# Editing a minibinder against an ECF sigma factor

The target was an RNA polymerase sigma-70 factor of the ECF subfamily, from Bacillota.

Target sequence: MSLSIHDQYDKIYKYCYFKVKDKQTAEDLTQETFLRYFSQKSYINKGKPLAYLYTIAKNLCIDFYRKSGRDERLNEEVPANDEVTAFETSYAVKQAVSTLPVELQEMLLLRYANELSINEIAQIMNISRFSVYRRLNKALDLLKGVLRKEDFNEI

Starting binder sequence: GPLTPAQELRRLYNESDAEADQLDRESRARNADDPDSPEVLARLAARIAVVNARYEPLEEPVEERLRQ

Predicted starting complex, target first:
Amino acid sequence: MSLSIHDQYDKIYKYCYFKVKDKQTAEDLTQETFLRYFSQKSYINKGKPLAYLYTIAKNLCIDFYRKSGRDERLNEEVPANDEVTAFETSYAVKQAVSTLPVELQEMLLLRYANELSINEIAQIMNISRFSVYRRLNKALDLLKGVLRKEDFNEI
Amino acid sequence: GPLTPAQELRRLYNESDAEADQLDRESRARNADDPDSPEVLARLAARIAVVNARYEPLEEPVEERLRQ
């Protein structure tokens, strides 16, 4: 078993915080994510257990918005707490990433902060692996165009 | 009102993704016995490249505006 609960807990929390922009809600969704993950039989998560874990988290975040009546797109305008952001990088990089379409921000987080594979991200976001590859290249090109070289290399 | 560059890119990327996703689904259905063989994936990649080529001229100007 390659999944370390300590390593994934912080990553899932930061992912949930990215989605809901509230510390307590992110903590609650993180705990629920792991409860559901370990309550499932192993045959359900065949092939890509990390993709399954993050899919649970993503679906719980969607459920949270549906039950609260909030539009997830409105959270694009809510400032994130800098101390909780998924990217452990300079302010310049964090600001540049925040200007991108939200789906690109999510892909960058999953790929570079949470170190998931292209195929895992494709499963989590329910799009073609070719689309993930294309979007990541687009995101990197956009960041390279606005960042100083040394700031871009921190990615 | 007019879309921001980020909103325009989101729309364009979602449209191109939807086309690529449809091609992927069709490919998997047509080749259900071995959907990930190198030959199947090469044909799929070629079809997706045609989609990408149609969207690049629409995306590039908006991407440049976002860099501003």
């Amino acid at each position: 078993m390659s999944l370390s609960i300590h390593d994934q807990y912080d990553k899932i929390y930061k992912y949930c915080y990215f989605k809901v922009k509230d510390k307590q809600t992110a903590e609650d969704l993180t705990q629920e994510t792991f409860l559901r993950y370990f309550s499932q039989k192993s045959y359900i998560n065949k092939g890509k257990p990390l993709a399954y874990l993050y899919t649970i988290a993503k679906n719980l975040c969607i459920d949270f918005y549906r039950k609260s009546g909030r539009d997830e797109r409105l959270n694009e305008e809510v400032p994130a707490n800098d101390e909780v952001t998924a990217f452990e990088t300079s302010y310049a990089v964090k600001q540049a990433v925040s200007t991108l379409p939200v789906e690109l921000q999510e892909m960058l987080l999953l790929r570079y902060a949470n170190e998931l594979s292209i195929n895992e991200i494709a499963q989590i976001m329910n799009i073609s692996r070719f689309s993930v590859y294309r979007r990541l290249n687009k995101a990197l090109d956009l960041l390279k165009g606005v960042l100083r070289k040394e700031d871009f290399n921190e990615i | 009102g007019p879309l921001t560059p980020a909103q325009e890119l989101r729309r364009l990327y979602n449209e191109s993704d939807a086309e690529a996703d449809q091609l992927d689904r069709e490919s998997r259905a047509r080749n259900a016995d071995d959907p990930d063989s190198p030959e199947v994936l090469a044909r799929l990649a070629a079809r997706i490249a045609v989609v990408n080529a149609r969207y690049e001229p629409l995306e590039e100007p908006v991407e440049e505006r976002l860099r501003q």

All structures and effects on binding were computed, so they are plausible estimates rather than measurements.

1. D17N, in the binder's first helix, was predicted to impair binding severely. The aspartate had formed a hydrogen bond with target S131 and a salt bridge with target R135. Asparagine is similar in size but uncharged, so loss of the salt bridge was a likely cause, although the variant could not be placed reliably on the target. The starting design was kept.

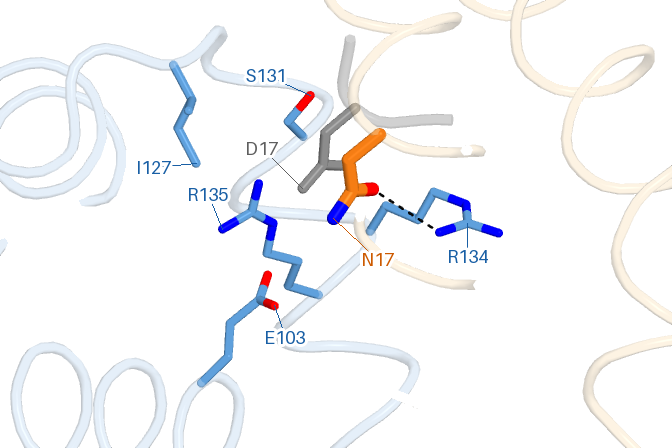
D17N is shown with the old side chain in gray, the new one in orange, and target residues including S131, R134 and R135 in blue. Here and below, any dashes link polar atoms that lie close in one sampled model; some don't hold up in repeat predictions, and the text doesn't count them.

2. E63L, in the second helix, was computed to be highly unfavorable. The glutamate had lain against target K138 and L142, pairing its charge with the lysine. Leucine could offer a nonpolar surface but no salt bridge, which may have mattered in this setting. No dependable model of the complex emerged, and the edit was set aside.

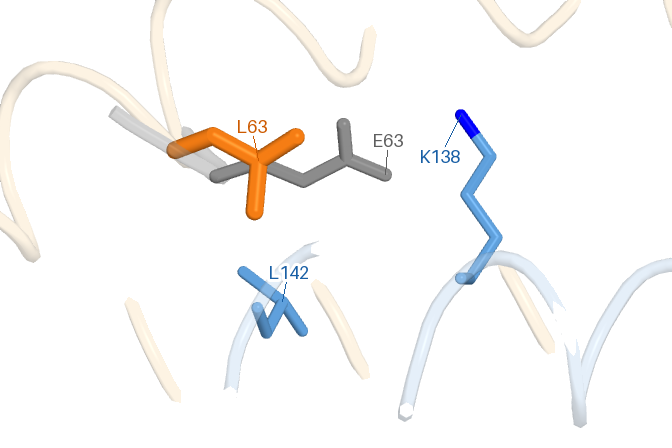
E63L is shown near target K138 and L142, with the variant superimposed on the earlier design's pose.

3. R10F+E56V, one edit in each helix, was predicted to impair binding greatly. Binder R10 had formed salt bridges with target E76 and E103, despite lying near the like-charged target R73, and binder E56 had paired with target K138. The hydrophobic replacements could preserve none of these pairings, and the binder's placement became uncertain. The two effects could not be separated, and neither edit was kept.

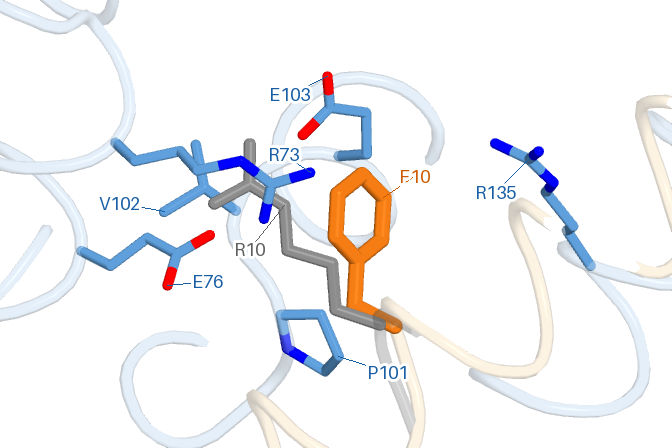
R10F is shown among target residues including R73, E76, P101 and E103.

4. D24E+E63L was predicted to improve binding greatly. In the first helix, D24 had merely rested against target S128, whereas the longer E24 made a hydrogen bond to it. L63 gave up the salt bridge to target K138 and lay against target L142 and G145. The binder also shifted, bringing its L9 onto target L142 and its R10 and Y13 onto target P101, while its S16 lost a hydrogen bond to target R134. Since E63L alone had fared poorly, D24E made the difference in this pair, though it was never tried by itself. This variant became the best design so far.

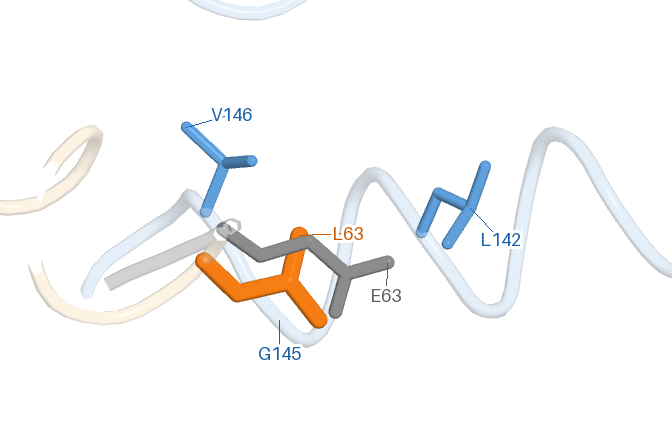
E63L is shown beside target L142, G145 and V146, with the old binder superimposed on the new pose.

5. L63G left predicted binding about the same. The leucine had covered target L142 and G145, while glycine only grazed target G145 and V146. Binder L9 lost its contacts too, but binder E59 and R67 gained contacts with target L142 and L147, respectively, perhaps in compensation. The leucine side chain thus appeared dispensable, but with no gain from removing it, L63 stayed.

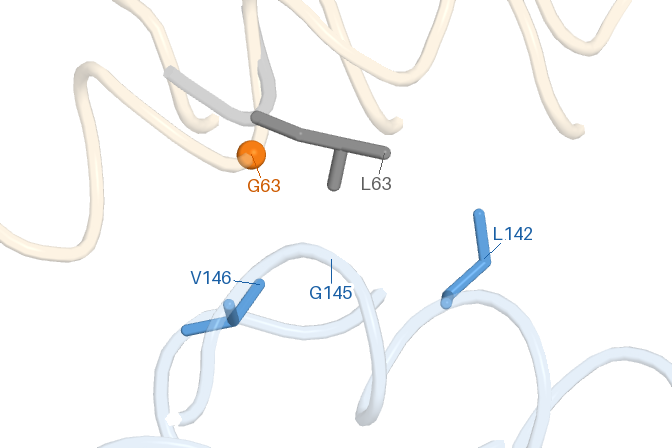
L63G is shown with target L142, G145 and V146.

6. For D21Y, in the first helix, the computed effect was strongly unfavorable. The aspartate had formed salt bridges with both R134 and R135 of the target. Tyrosine instead reached target N126 and I127, hydrogen bonding to the former, and the binder moved, losing contacts with target P101 and L142. The new interactions apparently could not replace a negative charge between adjacent arginines. D21 was retained.

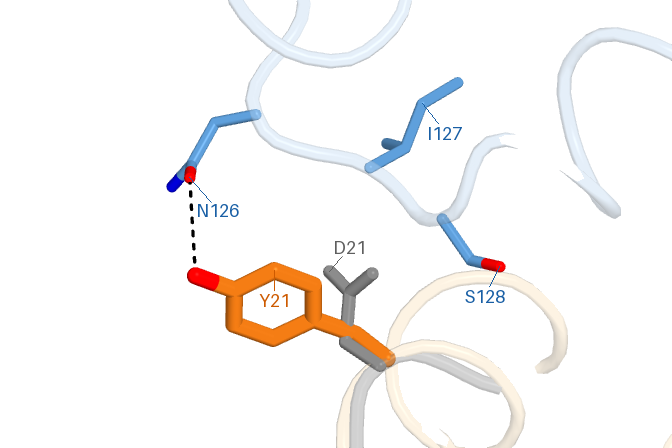
D21Y is shown near target N126, I127 and S128, with the old binder superimposed on the new pose.

7. R10N+Y13D, both in the first helix, was predicted to impair binding sharply. R10 had touched target P101, and Y13 had spanned target P101, L104 and K138. In a shifted pose, N10 hydrogen bonded to target E103 and D13 formed salt bridges with target R134 and K138, while binder L9 left target P101 and L142. The added polar pairs seemed a poor exchange for nonpolar packing, and both edits were dropped.

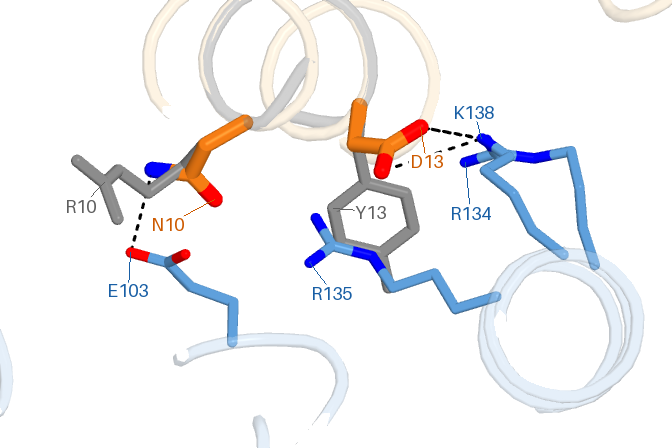
R10N+Y13D is shown with target E103, R134, R135 and K138, the old binder overlaid on the new pose.

8. L9Y+R10S, at neighboring positions in the first helix, was computed to be unfavorable. Both new residues kept their predecessors' partners: target P101 and L142 for position 9, and target P101 for position 10. Elsewhere, binder Y13, L63 and L66 lost contact with target K138, G145 and T99, respectively. The larger ring may have pushed these surfaces apart, although the serine could also have contributed. Neither edit was carried forward.

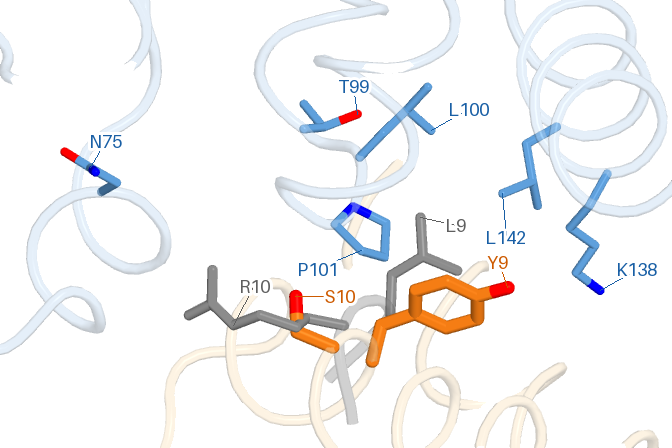
L9Y+R10S is shown among target residues including T99, P101, K138 and L142.

9. D17N, now made in the design carrying D24E+E63L, was predicted to improve binding. Here the aspartate had formed salt bridges with target R134 and R135, and asparagine replaced them with a hydrogen bond to R134. These contacts alone did not explain the gain. One possibility was that binder D21, which engaged both arginines in the shifted pose, had made a second negative charge unnecessary. The contrast with variant 1 showed how much an edit can depend on its surroundings. This variant became the best design so far.

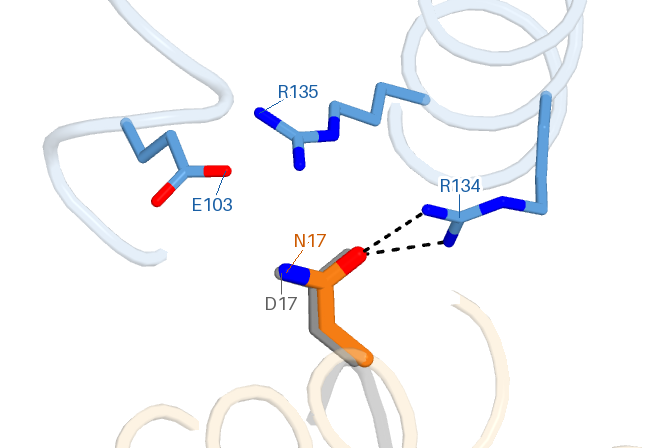
D17N is shown beside target E103, R134 and R135.

10. L41Y+N52Q, both in the second helix, was computed to be roughly neutral. Tyrosine lay against target F130 as leucine had, and position 52 traded a marginal contact with target K138 for one with target R134. Binder E24 gained a hydrogen bond to target S131 without evident benefit. The edits were not adopted.

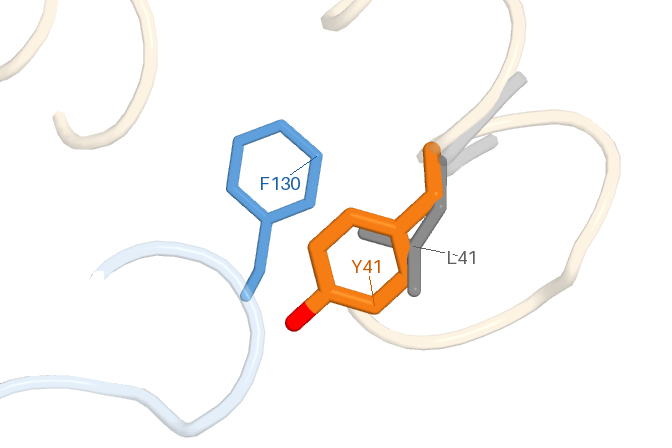
L41Y is shown next to target F130.

11. Y13E+L66F, one edit in each helix, was computed to be very unfavorable. Y13 had nestled among target P101, E103, L104 and K138, with a hydrogen bond to E103, while L66 had met target T99 and V146. Glutamate may have been repelled by target E103, and phenylalanine may have been too bulky, but the modelled complex was too uncertain to test either idea. Both edits were discarded.

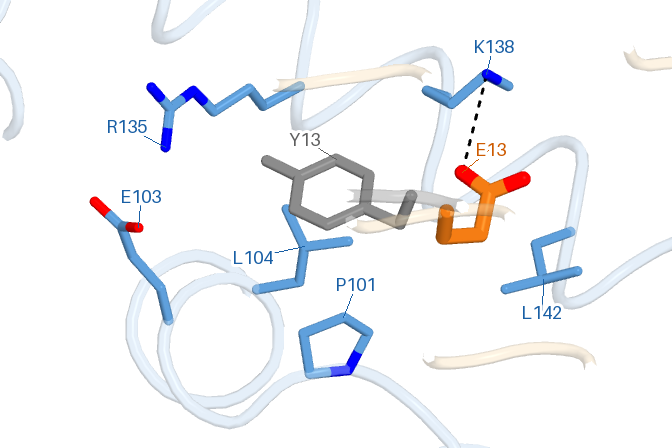
Y13E is shown among target residues including P101, E103, L104 and K138.

12. Y13N alone was predicted to impair binding severely. The smaller side chain still reached target P101 and L104, but it lost the tyrosine's contact with target K138 and its hydrogen bond to target E103. New hydrogen bonds from binder Q7 to target E77 and from binder N17 to target E103 did not compensate. This variant isolated position 13 and suggested that the reach and broad surface of tyrosine mattered. Y13 stayed.

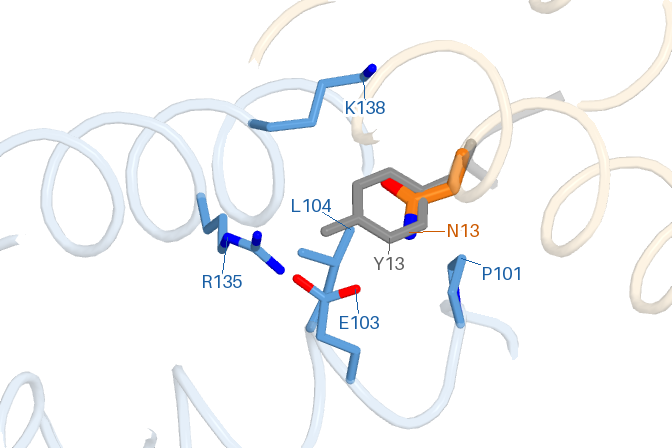
Y13N is shown with target P101, E103, L104, R135 and K138.

13. A45S, in the second helix, made little difference to predicted binding. Alanine had sat against target F130, and the more polar serine only brushed it. Binder L41, L44 and I48 also surrounded that ring, which probably made this small contact expendable. The alanine was kept.

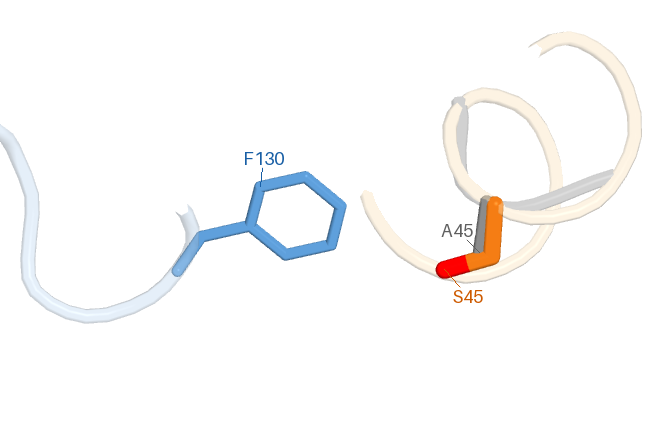
A45S is shown beside target F130.

14. With R10Q+N17Q, computed binding was essentially unchanged. Q10 lost the arginine's salt bridge to target E76, but remained against target P101 and made a hydrogen bond to the backbone of target V102. Q17 preserved the hydrogen bond to target R134. Neutral amides therefore seemed adequate at both positions in this pose, but the best design so far was not replaced.

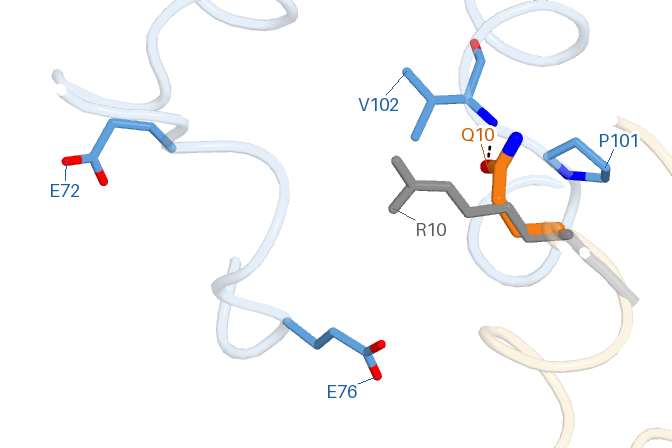
R10Q is shown with target E72, E76, P101 and V102.

15. A6Q+A45W, which enlarged an alanine in each helix, was predicted neither to improve nor to impair binding appreciably. Q6 made fuller contact with target T99, and W45 extended beyond target F130 to Y133 and R134. There was evidently room for both side chains, but the contacts did not explain why the added packing brought no gain. Both alanines remained.

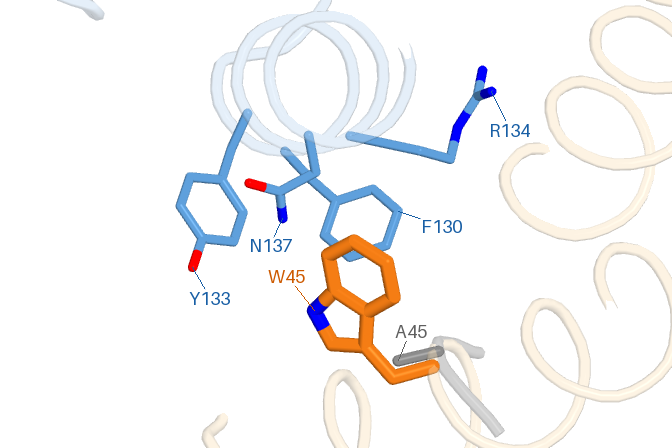
A45W is shown with target F130, Y133, R134 and N137.

16. The computed effect of L9R+L66E was strongly unfavorable. L9 had bridged target P101 and L142, whereas arginine turned to target T99 and hydrogen bonded to its backbone. L66 had lain against target T99 and V146, whereas glutamate scarcely reached T99. Binder L63 also lost contact with target G145. Charged side chains probably suited this largely nonpolar patch poorly, though the share of each edit was unknown. Both leucines were retained.

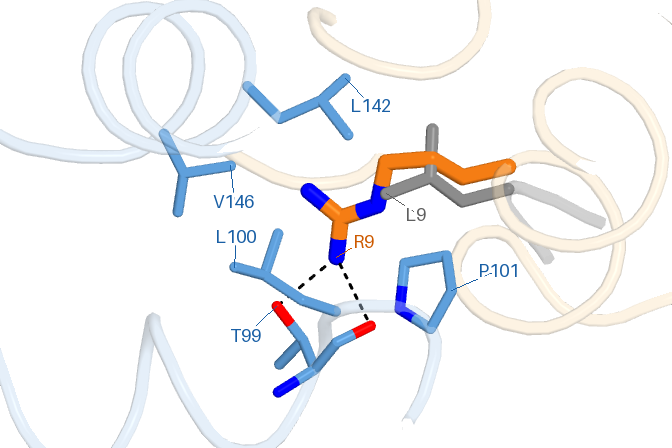
L9R is shown among target T99, L100, P101, L142 and V146.

17. L9Y alone was predicted to impair binding greatly. Tyrosine touched target P101 and L142 just as leucine had, but binder Y13, L63 and L66 lost contact with target K138, G145 and V146, respectively. Similar losses had appeared in variant 8, supporting the inference that the ring was too large and disturbed the packing around it. The edit was rejected.

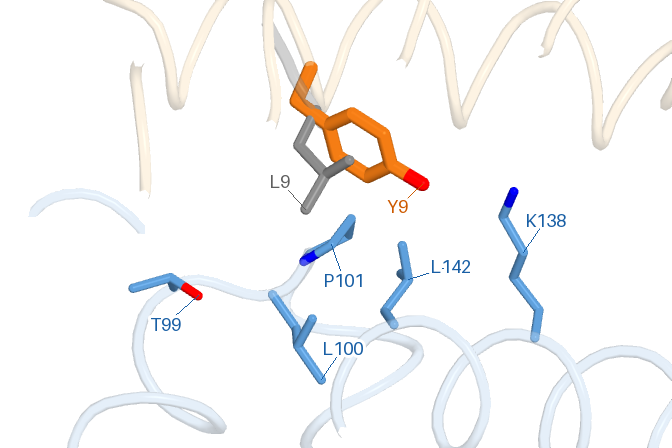
L9Y is shown with target T99, L100, P101, K138 and L142.

The best design overall was variant 9, which carried D17N+D24E+E63L and was predicted to bind far better than the starting design, with a confidently modelled interface.

Final binder sequence: GPLTPAQELRRLYNESNAEADQLERESRARNADDPDSPEVLARLAARIAVVNARYEPLEEPVLERLRQ

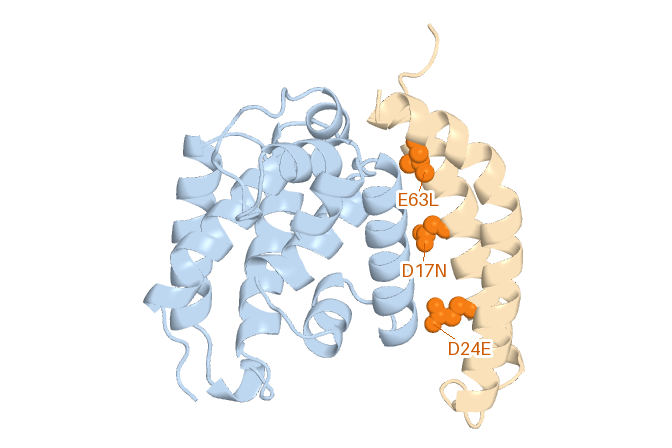
The final complex is shown with the target in pale blue, the binder in pale orange, and the side chains that differ from the start as orange spheres.

The predictions favored a binder that fitted closely against the largely nonpolar target surface formed by T99, P101, L104, L142 and V146. This called for tyrosine at binder position 13, where it also hydrogen bonded to target E103, and leucine at position 9. Leucine also suited position 66, though it was only ever changed alongside another edit. At the target's basic patch, the predictions favored aspartate at binder position 21 facing R134 and R135, and a neutral amide at position 17 once E24 and L63 were present. Binder E24 reached target S128, binder E59 paired with target K138, and binder L41, L44, A45 and I48 gathered around target F130.

Binder positions 6, 10, 41, 45, 52 and 63 tolerated certain substitutions in the later designs without predicted gain. The predictions disfavored a small polar or acidic residue at position 13, tyrosine at position 9 or 21, and charges at positions 9 and 66 together. New hydrogen bonds or salt bridges did not rescue predicted binding when they came at the expense of the packing around binder L9 and Y13.